# Designing a minibinder against a phosphotransferase IIB component

The target is the N,N'-diacetylchitobiose-specific enzyme IIB component of the phosphotransferase system.

Target sequence: MKKIMLCCSAGMSTSLLVKKMIAEAEQRGLPVEINAFGVAEFDRQVGHYQVVLLGPQVKYMQKDLQKQADKYGIRVEPINMMDYGMQKGGAVLDFALSLIDNKN

Starting binder sequence: SYSEEERIVIGFFDFLYSDDDAFDRIMNGSDDEIIDELEDFIDNFDDRYGDLSDRELAERMDRAAERRPAELSDEEIEKRERIFKILERLLQ

The two are predicted to dock like this:
């Protein structure tokens, strides 16, 4: 099962994006757990996931959040702004999966 | 930190969803009208958003997302996707 965390400050767009990612994974028959959390929850939640994707609202925090995630070996990467704006659940899912599979 | 292109995309989110008149003009516009609106937005970006930090800009987008109109129809979602594709081409 692939475990993907989205991190945002708030907003309906992130919740819709998660729904679209889940729908795409279900269509592919890929078992996933995809959840979104605010940045205040980051420390408590990050260790339960394999990758963290940042909404545009929190991209500026990437370096700090990556430092916190390094103890778990978890990549923290921003979502492509156009994919976010267009709510491309399949593209965002592919990005998350590539980060999980491309372990350094 | 954001690239200039990323700042423009975030600012456009704020512009589109914080101004009902802009929303109506752009969502109901022809391709030519949309291109004109987007070119005008890009040309005036520094006047509207140039003094904002990346964090301030992202916070404005977040507040604008809360003010977004009622759920968009499938047709409106498709129109939004076309609008952002045009924006992407103009930023190349």
């Amino acid at each position: 099962m692939k475990k993907i965390m989205l991190c945002c400050s708030a907003g309906m767009s992130t919740s819709l994006l998660v729904k679209k990612m889940i729908a795409e994974a279900e269509q592919r028959g890929l078992p996933v757990e995809i959840n979104a959390f605010g940045v205040a929850e980051f420390d408590r939640q990050v260790g339960h996931y394999q990758v963290v994707l940042l909404g545009p609202q929190v991209k500026y925090m990437q370096k700090d959040l990556q430092k916190q995630a390094d103890k778990y070996g978890i990549r923290v990467e921003p979502i492509n702004m156009m994919d976010y704006g267009m709510q491309k659940g399949g593209a965002v899912l592919d990005f998350a999966l590539s980060l999980i599979d491309n372990k350094n | 930190s954001y690239s200039e292109e990323e700042r423009i995309v975030i600012g456009f989110f704020d512009f589109l969803y914080s101004d009902d008149d802009a929303f109506d003009r752009i969502m109901n516009g022809s391709d030519d009208e949309i291109i004109d609106e987007l070119e005008d937005f890009i040309d005036n970006f520094d006047d509207r958003y140039g003094d904002l930090s990346d964090r301030e800009l992202a916070e404005r987008m977040d507040r604008a997302a809360e003010r977004r109109p009622a759920e968009l129809s499938d047709e409106e979602i498709e129109k939004r996707e076309r609008i952002f594709k045009i924006l992407e081409r103009l930023l190349q």

Every structure and binding outcome described here is a computed prediction, not a measurement.

## Y2Q/E81F

Q: What happens when the starting binder trades Tyr2 for glutamine and Glu81 for phenylalanine?

A: Predicted affinity falls, so the starting design remains the incumbent, the best so far. Tyr2, in the binder's opening loop, hydrogen-bonds to the backbone of target Pro56 and rests against Lys59 and Met81. Binder Glu81, on helix 5, meets target Met86. The variant cannot be placed reliably, so its contacts offer no explanation.

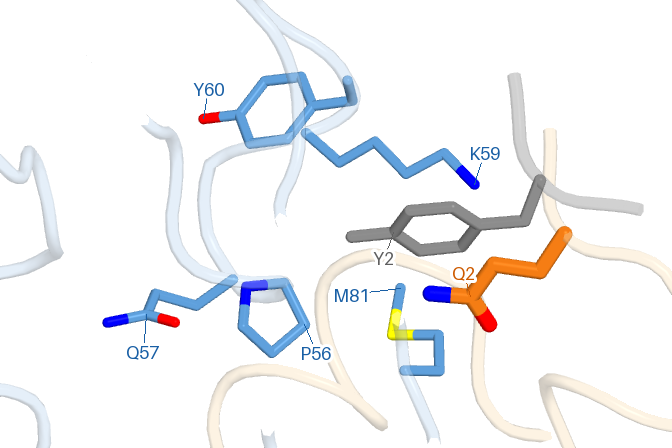
Y2Q near target Pro56, Lys59 and Met81, with the old side chain gray, the new one orange and target residues blue. Dashes in these pictures mark polar contacts in a single prediction; only those that persist from model to model count as bonds in the text.

## R55W/F84Y

Q: How does the binder fare with tryptophan for Arg55 on helix 4 and tyrosine for Phe84 on helix 5?

A: Predicted binding is about the same, and the incumbent stays. Arg55 originally hydrogen-bonds to target Tyr60, while Phe84 lies against target Met82 and Met86. Where the new rings sit is uncertain.

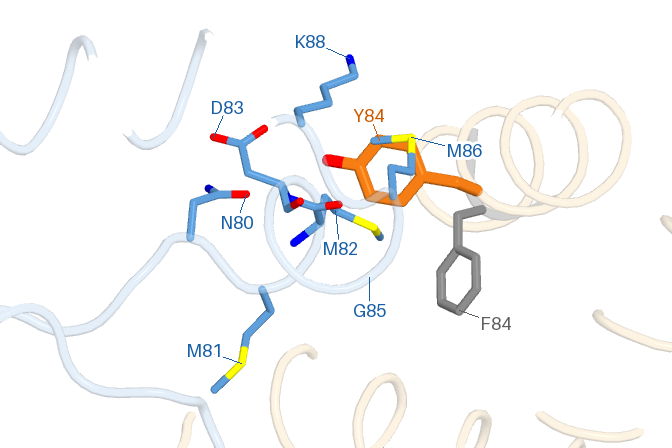
F84Y near target Met82 and Met86, with the variant laid onto the earlier pose.

## E81W/K85E

Q: Suppose binder helix 5 takes tryptophan for Glu81 and glutamate for Lys85. What follows?

A: The pair is predicted to impair binding. It adds bulk at the position facing target Met86 and reverses a charge that has no steady partner on the target. Without a dependable pose, the cause stays open.

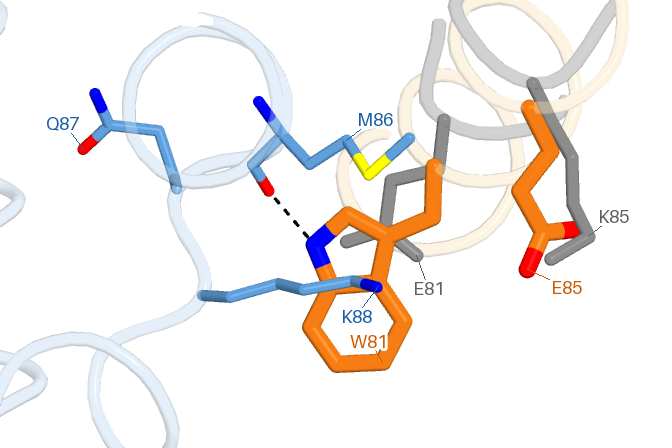
E81W/K85E with target Met86, Gln87 and Lys88.

## R55Y/E81I

Q: What about tyrosine at binder position 55 and isoleucine at 81?

A: Predicted affinity hardly moves, and the starting design is kept. The positions facing target Tyr60 and Met86 both lose their charges, but the placement is too uncertain to show new contacts.

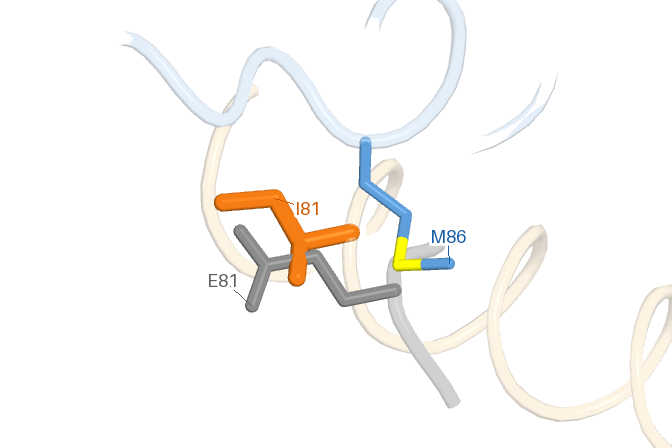
E81I beside target Met86.

## A65E/P69Y

Q: Ala65 and Pro69 on binder helix 4 make no steady target contact. What do glutamate and tyrosine do there?

A: The modelled interface improves greatly, and this variant becomes the incumbent. Glu65 hydrogen-bonds to target Gln57 and Tyr84. Tyr69 lies against target Met12 and Leu16 and bonds to the latter's backbone. Elsewhere, binder Phe13, Ala58 and Met61 gain contacts with target Tyr84, Tyr60 and Gln57, respectively.

A carboxylate can accept hydrogen bonds from an amide and a phenol, which alanine's methyl cannot, and removing proline may steady the helix. Both are plausible contributions, but the mutations arrive together and neither can claim the gain alone.

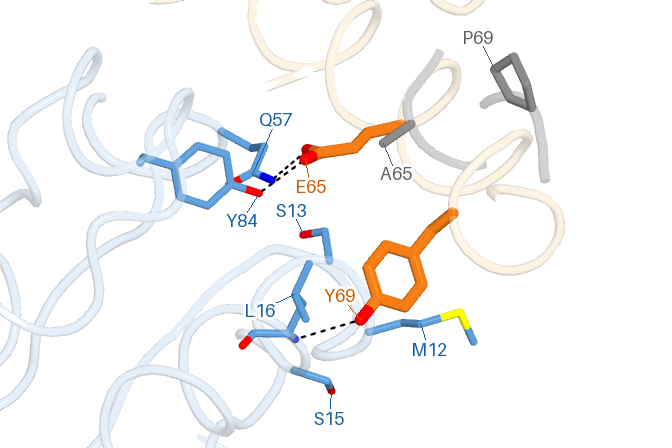
A65E/P69Y with target Met12, Leu16, Gln57 and Tyr84.

## Y2F/E65R

Q: What if binder Tyr2 loses its hydroxyl and Glu65 becomes arginine?

A: Predicted affinity falls sharply. Phe2 keeps the ring's packing but loses the bond to the backbone of target Pro56. Arg65 bonds to target Ser13 in place of Gln57 and Tyr84, and the binder shifts. The lost hydrogen bonds at either position could be responsible.

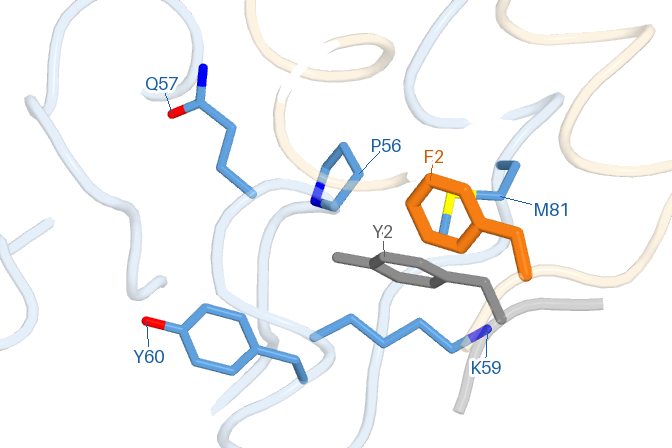
Y2F with target Pro56, Lys59 and Met81.

## F13L/E66T

Q: How does the binder respond to leucine for Phe13 on helix 1 and threonine for Glu66 on helix 4?

A: Predicted binding holds level, and the incumbent stays. Leu13 still reaches target Tyr84, suggesting that an aliphatic side chain can stand in for the ring. Binder position 66 only grazes the target around Met12, before and after.

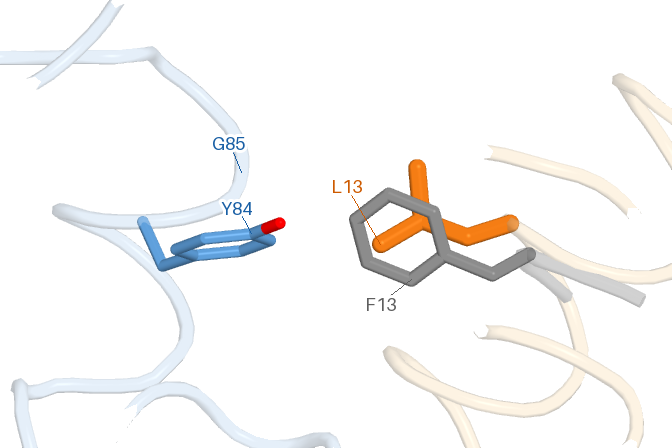
F13L with target Tyr84 and Gly85.

## F13V/E66D

Q: And with valine and aspartate at those same binder positions?

A: The variant is predicted to bind much more weakly. Val13 has no steady contact with target Tyr84, while Asp66 remains marginal. Binder Met61 also loses target Gln57, and binder Ile77 loses target Leu16. Valine may be too short for a gap that leucine spans, although aspartate could share the blame.

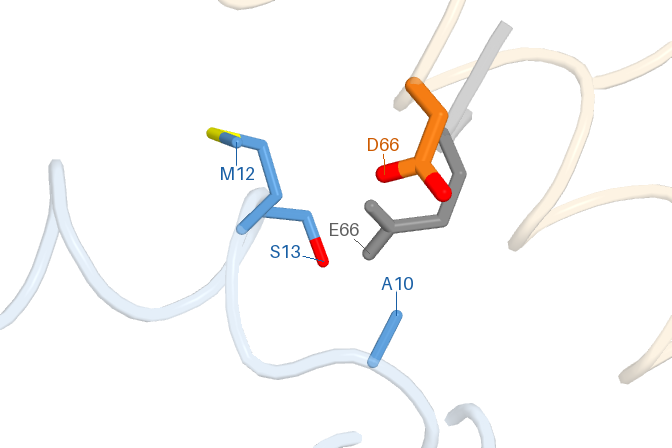
E66D with target Ala10, Met12 and Ser13.

## E66R/E88A

Q: What comes of replacing two binder glutamates, Glu66 with arginine and Glu88 on helix 5 with alanine?

A: Predicted affinity is essentially unchanged, so the pair is set aside. Arg66 brushes target Ser9 and Ala10, and Ala88 keeps target Met82 while losing Met86. A salt bridge appears between binder Glu81 and target Lys20, but binder Val9 loses target Met81. Gains and losses may cancel.

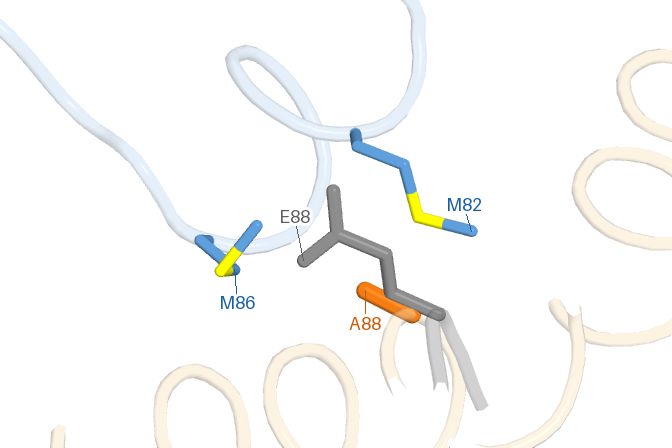
E88A with target Met82 and Met86.

## E66R/R80Q

Q: What if E66R is paired with glutamine for Arg80 on binder helix 5?

A: Predicted affinity rises, and both mutations join A65E/P69Y in the incumbent. Gln80 keeps arginine's hydrogen bond to the backbone of target Gly85 but gives up target Gln87. Binder Glu81 now touches that glutamine and forms the salt bridge with target Lys20, and binder Tyr2 adds a bond to the backbone of target Tyr60.

Arg66 itself stays peripheral. Removing the positive charge at 80 may help its neighbor pair with the lysine, but that bridge also appears with E66R/E88A, so it cannot be the whole explanation.

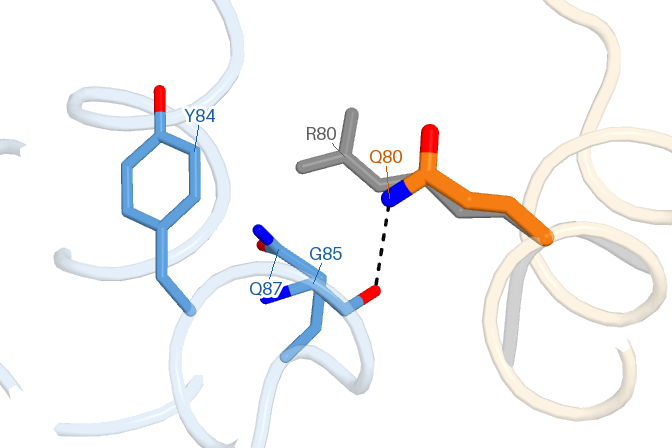
R80Q with target Tyr84, Gly85 and Gln87.

## V9F/K85Y

Q: What do aromatic rings do in place of binder Val9 on helix 1 and Lys85 on helix 5?

A: The modelled interface deteriorates. Phe9 adds target Gly85 to valine's contacts with Met81 and Met82, and Tyr85 settles against target Met86, which lysine only skims. However, binder Phe13 loses target Tyr84, binder Glu81 loses target Gln87, and binder Tyr2 loses its added bond. The extra bulk may gain local contact at the expense of the wider fit.

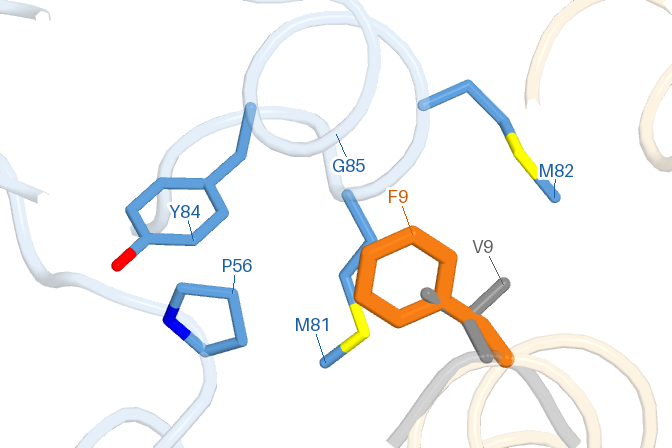
V9F with target Met81, Met82 and Gly85.

## E81S/L91Y

Q: How do serine for Glu81 and tyrosine for Leu91, both on binder helix 5, compare?

A: Predicted binding is much the same, leaving the incumbent in place. Ser81 gives up target Lys20 and Gln87 but hydrogen-bonds to the backbone of Met86. Tyr91 loses leucine's faint contact with target Met82, and binder Arg66 gains a bond to target Ser9. The salt bridge therefore seems replaceable.

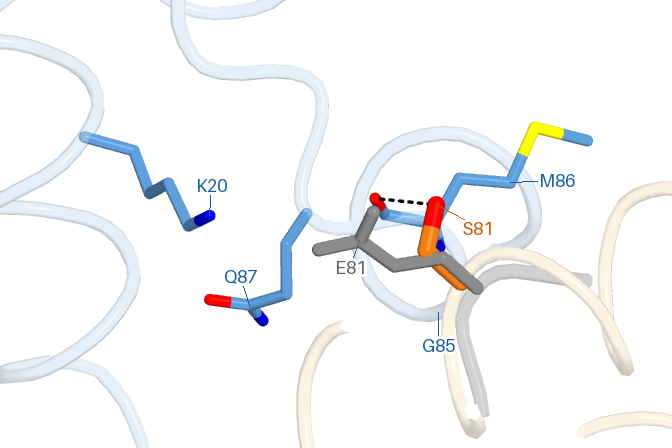
E81S with target Lys20, Met86 and Gln87.

## S1E/E65Y

Q: What happens with glutamate for the binder's terminal Ser1 and tyrosine for Glu65?

A: Predicted affinity falls steeply. Either residue at position 1 scarcely reaches target Lys59. Tyr65 leans on target Ser13 and Tyr84 without glutamate's bonds to Gln57 and Tyr84, which makes it the likelier cause.

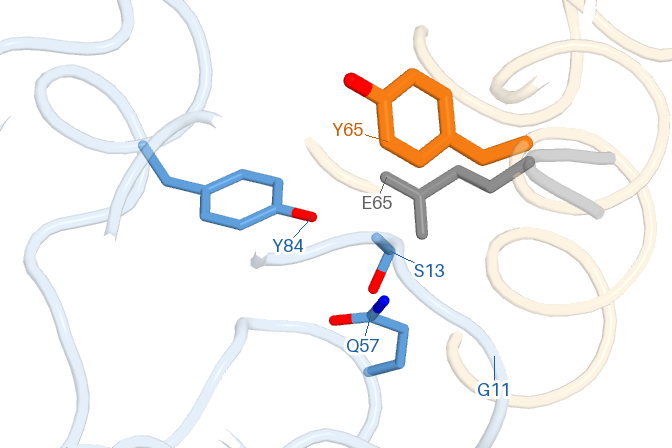
E65Y with target Ser13, Gln57 and Tyr84.

## L87I/E88S

Q: On binder helix 5, what is the effect of isoleucine for Leu87 and serine for Glu88?

A: These mutations are predicted to impair binding severely. Both original residues press against target Met82, with Glu88 also reaching Met86, whereas their replacements only graze Met82. Binder Phe13 and Met61 lose target Tyr84 too. Since alanine at 88 is tolerated alongside E66R, shortening alone seems an unlikely cause; branching at 87 or serine's polarity may matter more.

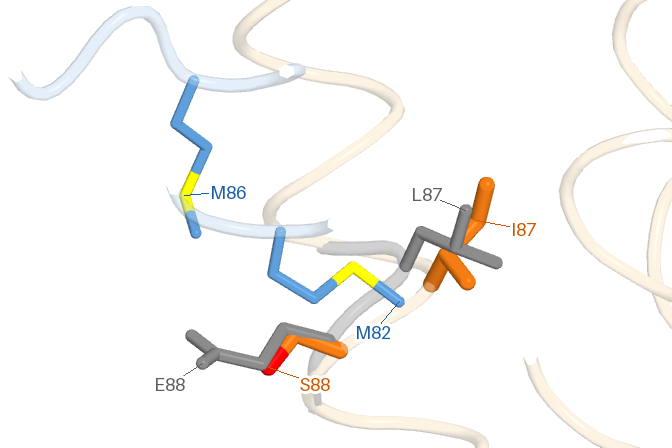
L87I/E88S with target Met82 and Met86.

## E65Y/F84T

Q: What if tyrosine at binder position 65 comes with threonine for binder Phe84?

A: The modelled interface deteriorates greatly. The binder shifts, and Tyr65 bonds to the backbone of target Gly85 rather than to Gln57 and Tyr84. Thr84 meets target Met82 and Met86, where phenylalanine meets Gly85. These new contacts apparently do not make up for the disrupted arrangement.

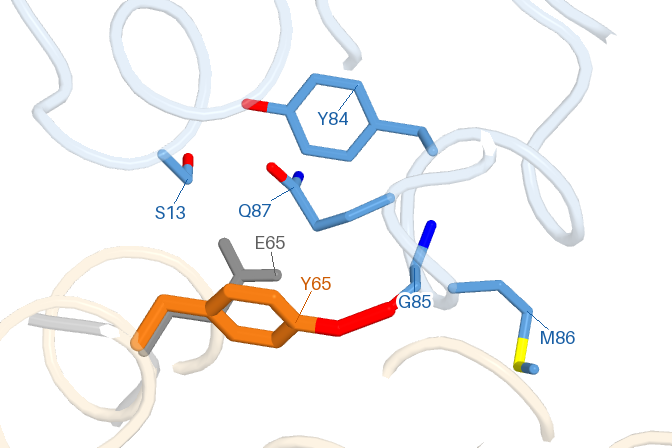
E65Y near target Tyr84, Gly85 and Gln87, with the old binder laid onto the new pose.

## E65D/K85N

Q: How does the binder fare with aspartate for Glu65 and asparagine for Lys85?

A: It is predicted to bind far more weakly. Asp65 keeps a bond to target Tyr84 and adds bonds to Ser13, but misses Gln57. Asn85 makes fuller contact with target Met86 than lysine does. Aspartate has glutamate's charge with one less methylene, so reach probably matters at 65, though this variant does not isolate it.

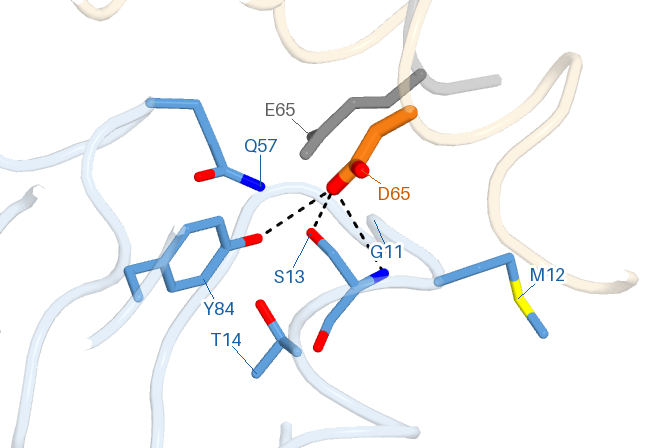
E65D with target Ser13, Gln57 and Tyr84.

## R55K/M61I

Q: What follows when binder helix 4 takes lysine for Arg55 and isoleucine for Met61?

A: There is a large fall in predicted affinity. Lys55 preserves the contact with target Tyr60. Ile61 keeps target Pro56 and Gln57 but loses Tyr84, perhaps because a branched, shorter chain cannot span all three as methionine does. That contact also vanishes in F13L/E66T at no clear cost, so the explanation is incomplete.

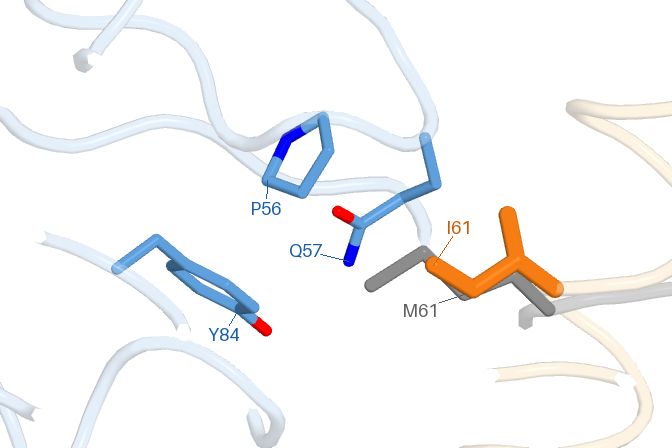
M61I with target Pro56, Gln57 and Tyr84.

## A58K/E81Q

Q: What about lysine for Ala58 on binder helix 4, with glutamine for Glu81?

A: Binding is predicted to be much weaker. In the incumbent, Ala58 nestles against target Gln57 and Tyr60, and Glu81 pairs with target Lys20. Crowding at 58 is a reasonable guess, given that E81S/L91Y manages without the salt bridge, but no trustworthy pose is available to check it.

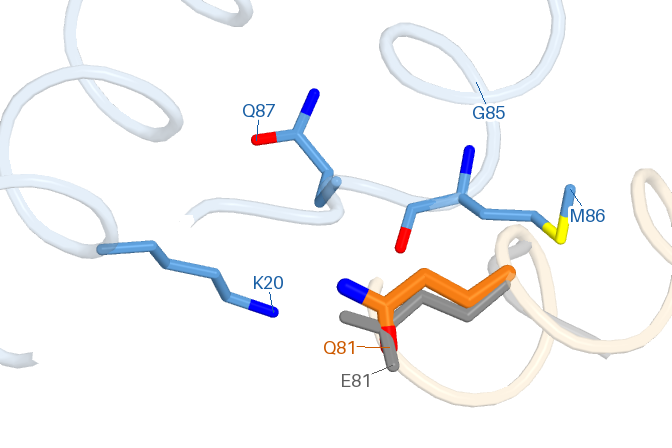
E81Q near target Lys20, Met86 and Gln87, with the variant laid onto the earlier pose.

## E65V/I77R

Q: What do valine for binder Glu65 and arginine for Ile77 on helix 5 bring?

A: Predicted affinity falls. Valine's side chain cannot hydrogen-bond to target Gln57 or Tyr84, and in a shifted pose it lies against Gly85 and Gln87. Arg77 loses isoleucine's hydrophobic contact with target Leu16 and finds no steady substitute. Either loss could contribute.

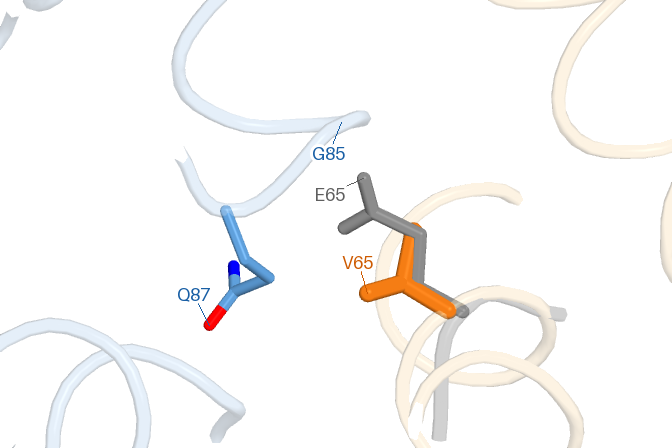
E65V near target Gly85 and Gln87, with the old binder laid onto the new pose.

## What the predictions favor

The best design overall carries A65E/E66R/P69Y/R80Q. It has a confidently modelled interface and is predicted to bind far more tightly than the starting binder.

Final binder sequence: SYSEEERIVIGFFDFLYSDDDAFDRIMNGSDDEIIDELEDFIDNFDDRYGDLSDRELAERMDRAERRRYAELSDEEIEKQERIFKILERLLQ

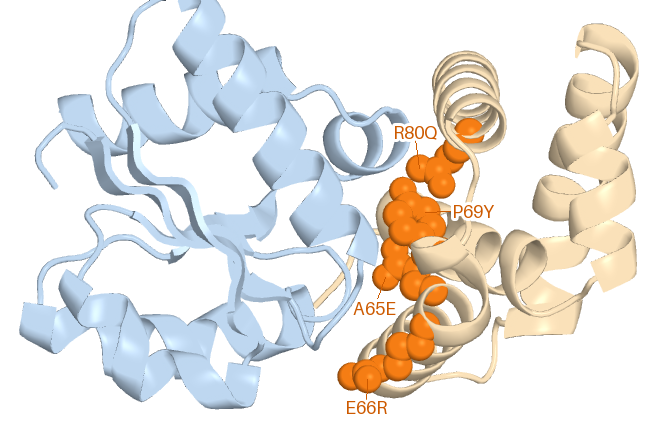
The final complex, with the target pale blue, the binder pale orange and the side chains that differ from the start as orange spheres.

The predictions favor glutamate at binder position 65, hydrogen-bonded to both target Gln57 and Tyr84. Every variant replacing it fares worse, although each carries a second mutation. Along the same helix, they favor a small Ala58 against target Gln57 and Tyr60, a flexible Met61 spanning target Pro56, Gln57 and Tyr84, and Tyr69, which ends up beside target Ser13.

Hydrophobic contacts surround this polar center. The favored binder has phenylalanine or leucine at 13 to reach target Tyr84, Ile77 against target Leu16, and Val9, Ile10 and Leu87 over target Met81 and Met82. Binder Tyr2 and Gln80 supply hydrogen bonds to the target backbone. Binder Glu6 and Glu81 pair with target Lys59 and Lys20, though the first is untested and the second appears replaceable.

The paired mutations argue against changing the length or charge of binder residue 65, removing the hydroxyl at 2, adding bulk at 9 or 58, and placing β-branched residues at 13, 61 or 87. Several variants add local contacts and still lose predicted affinity, so the predictions favor side chains that engage the target while preserving the fit elsewhere.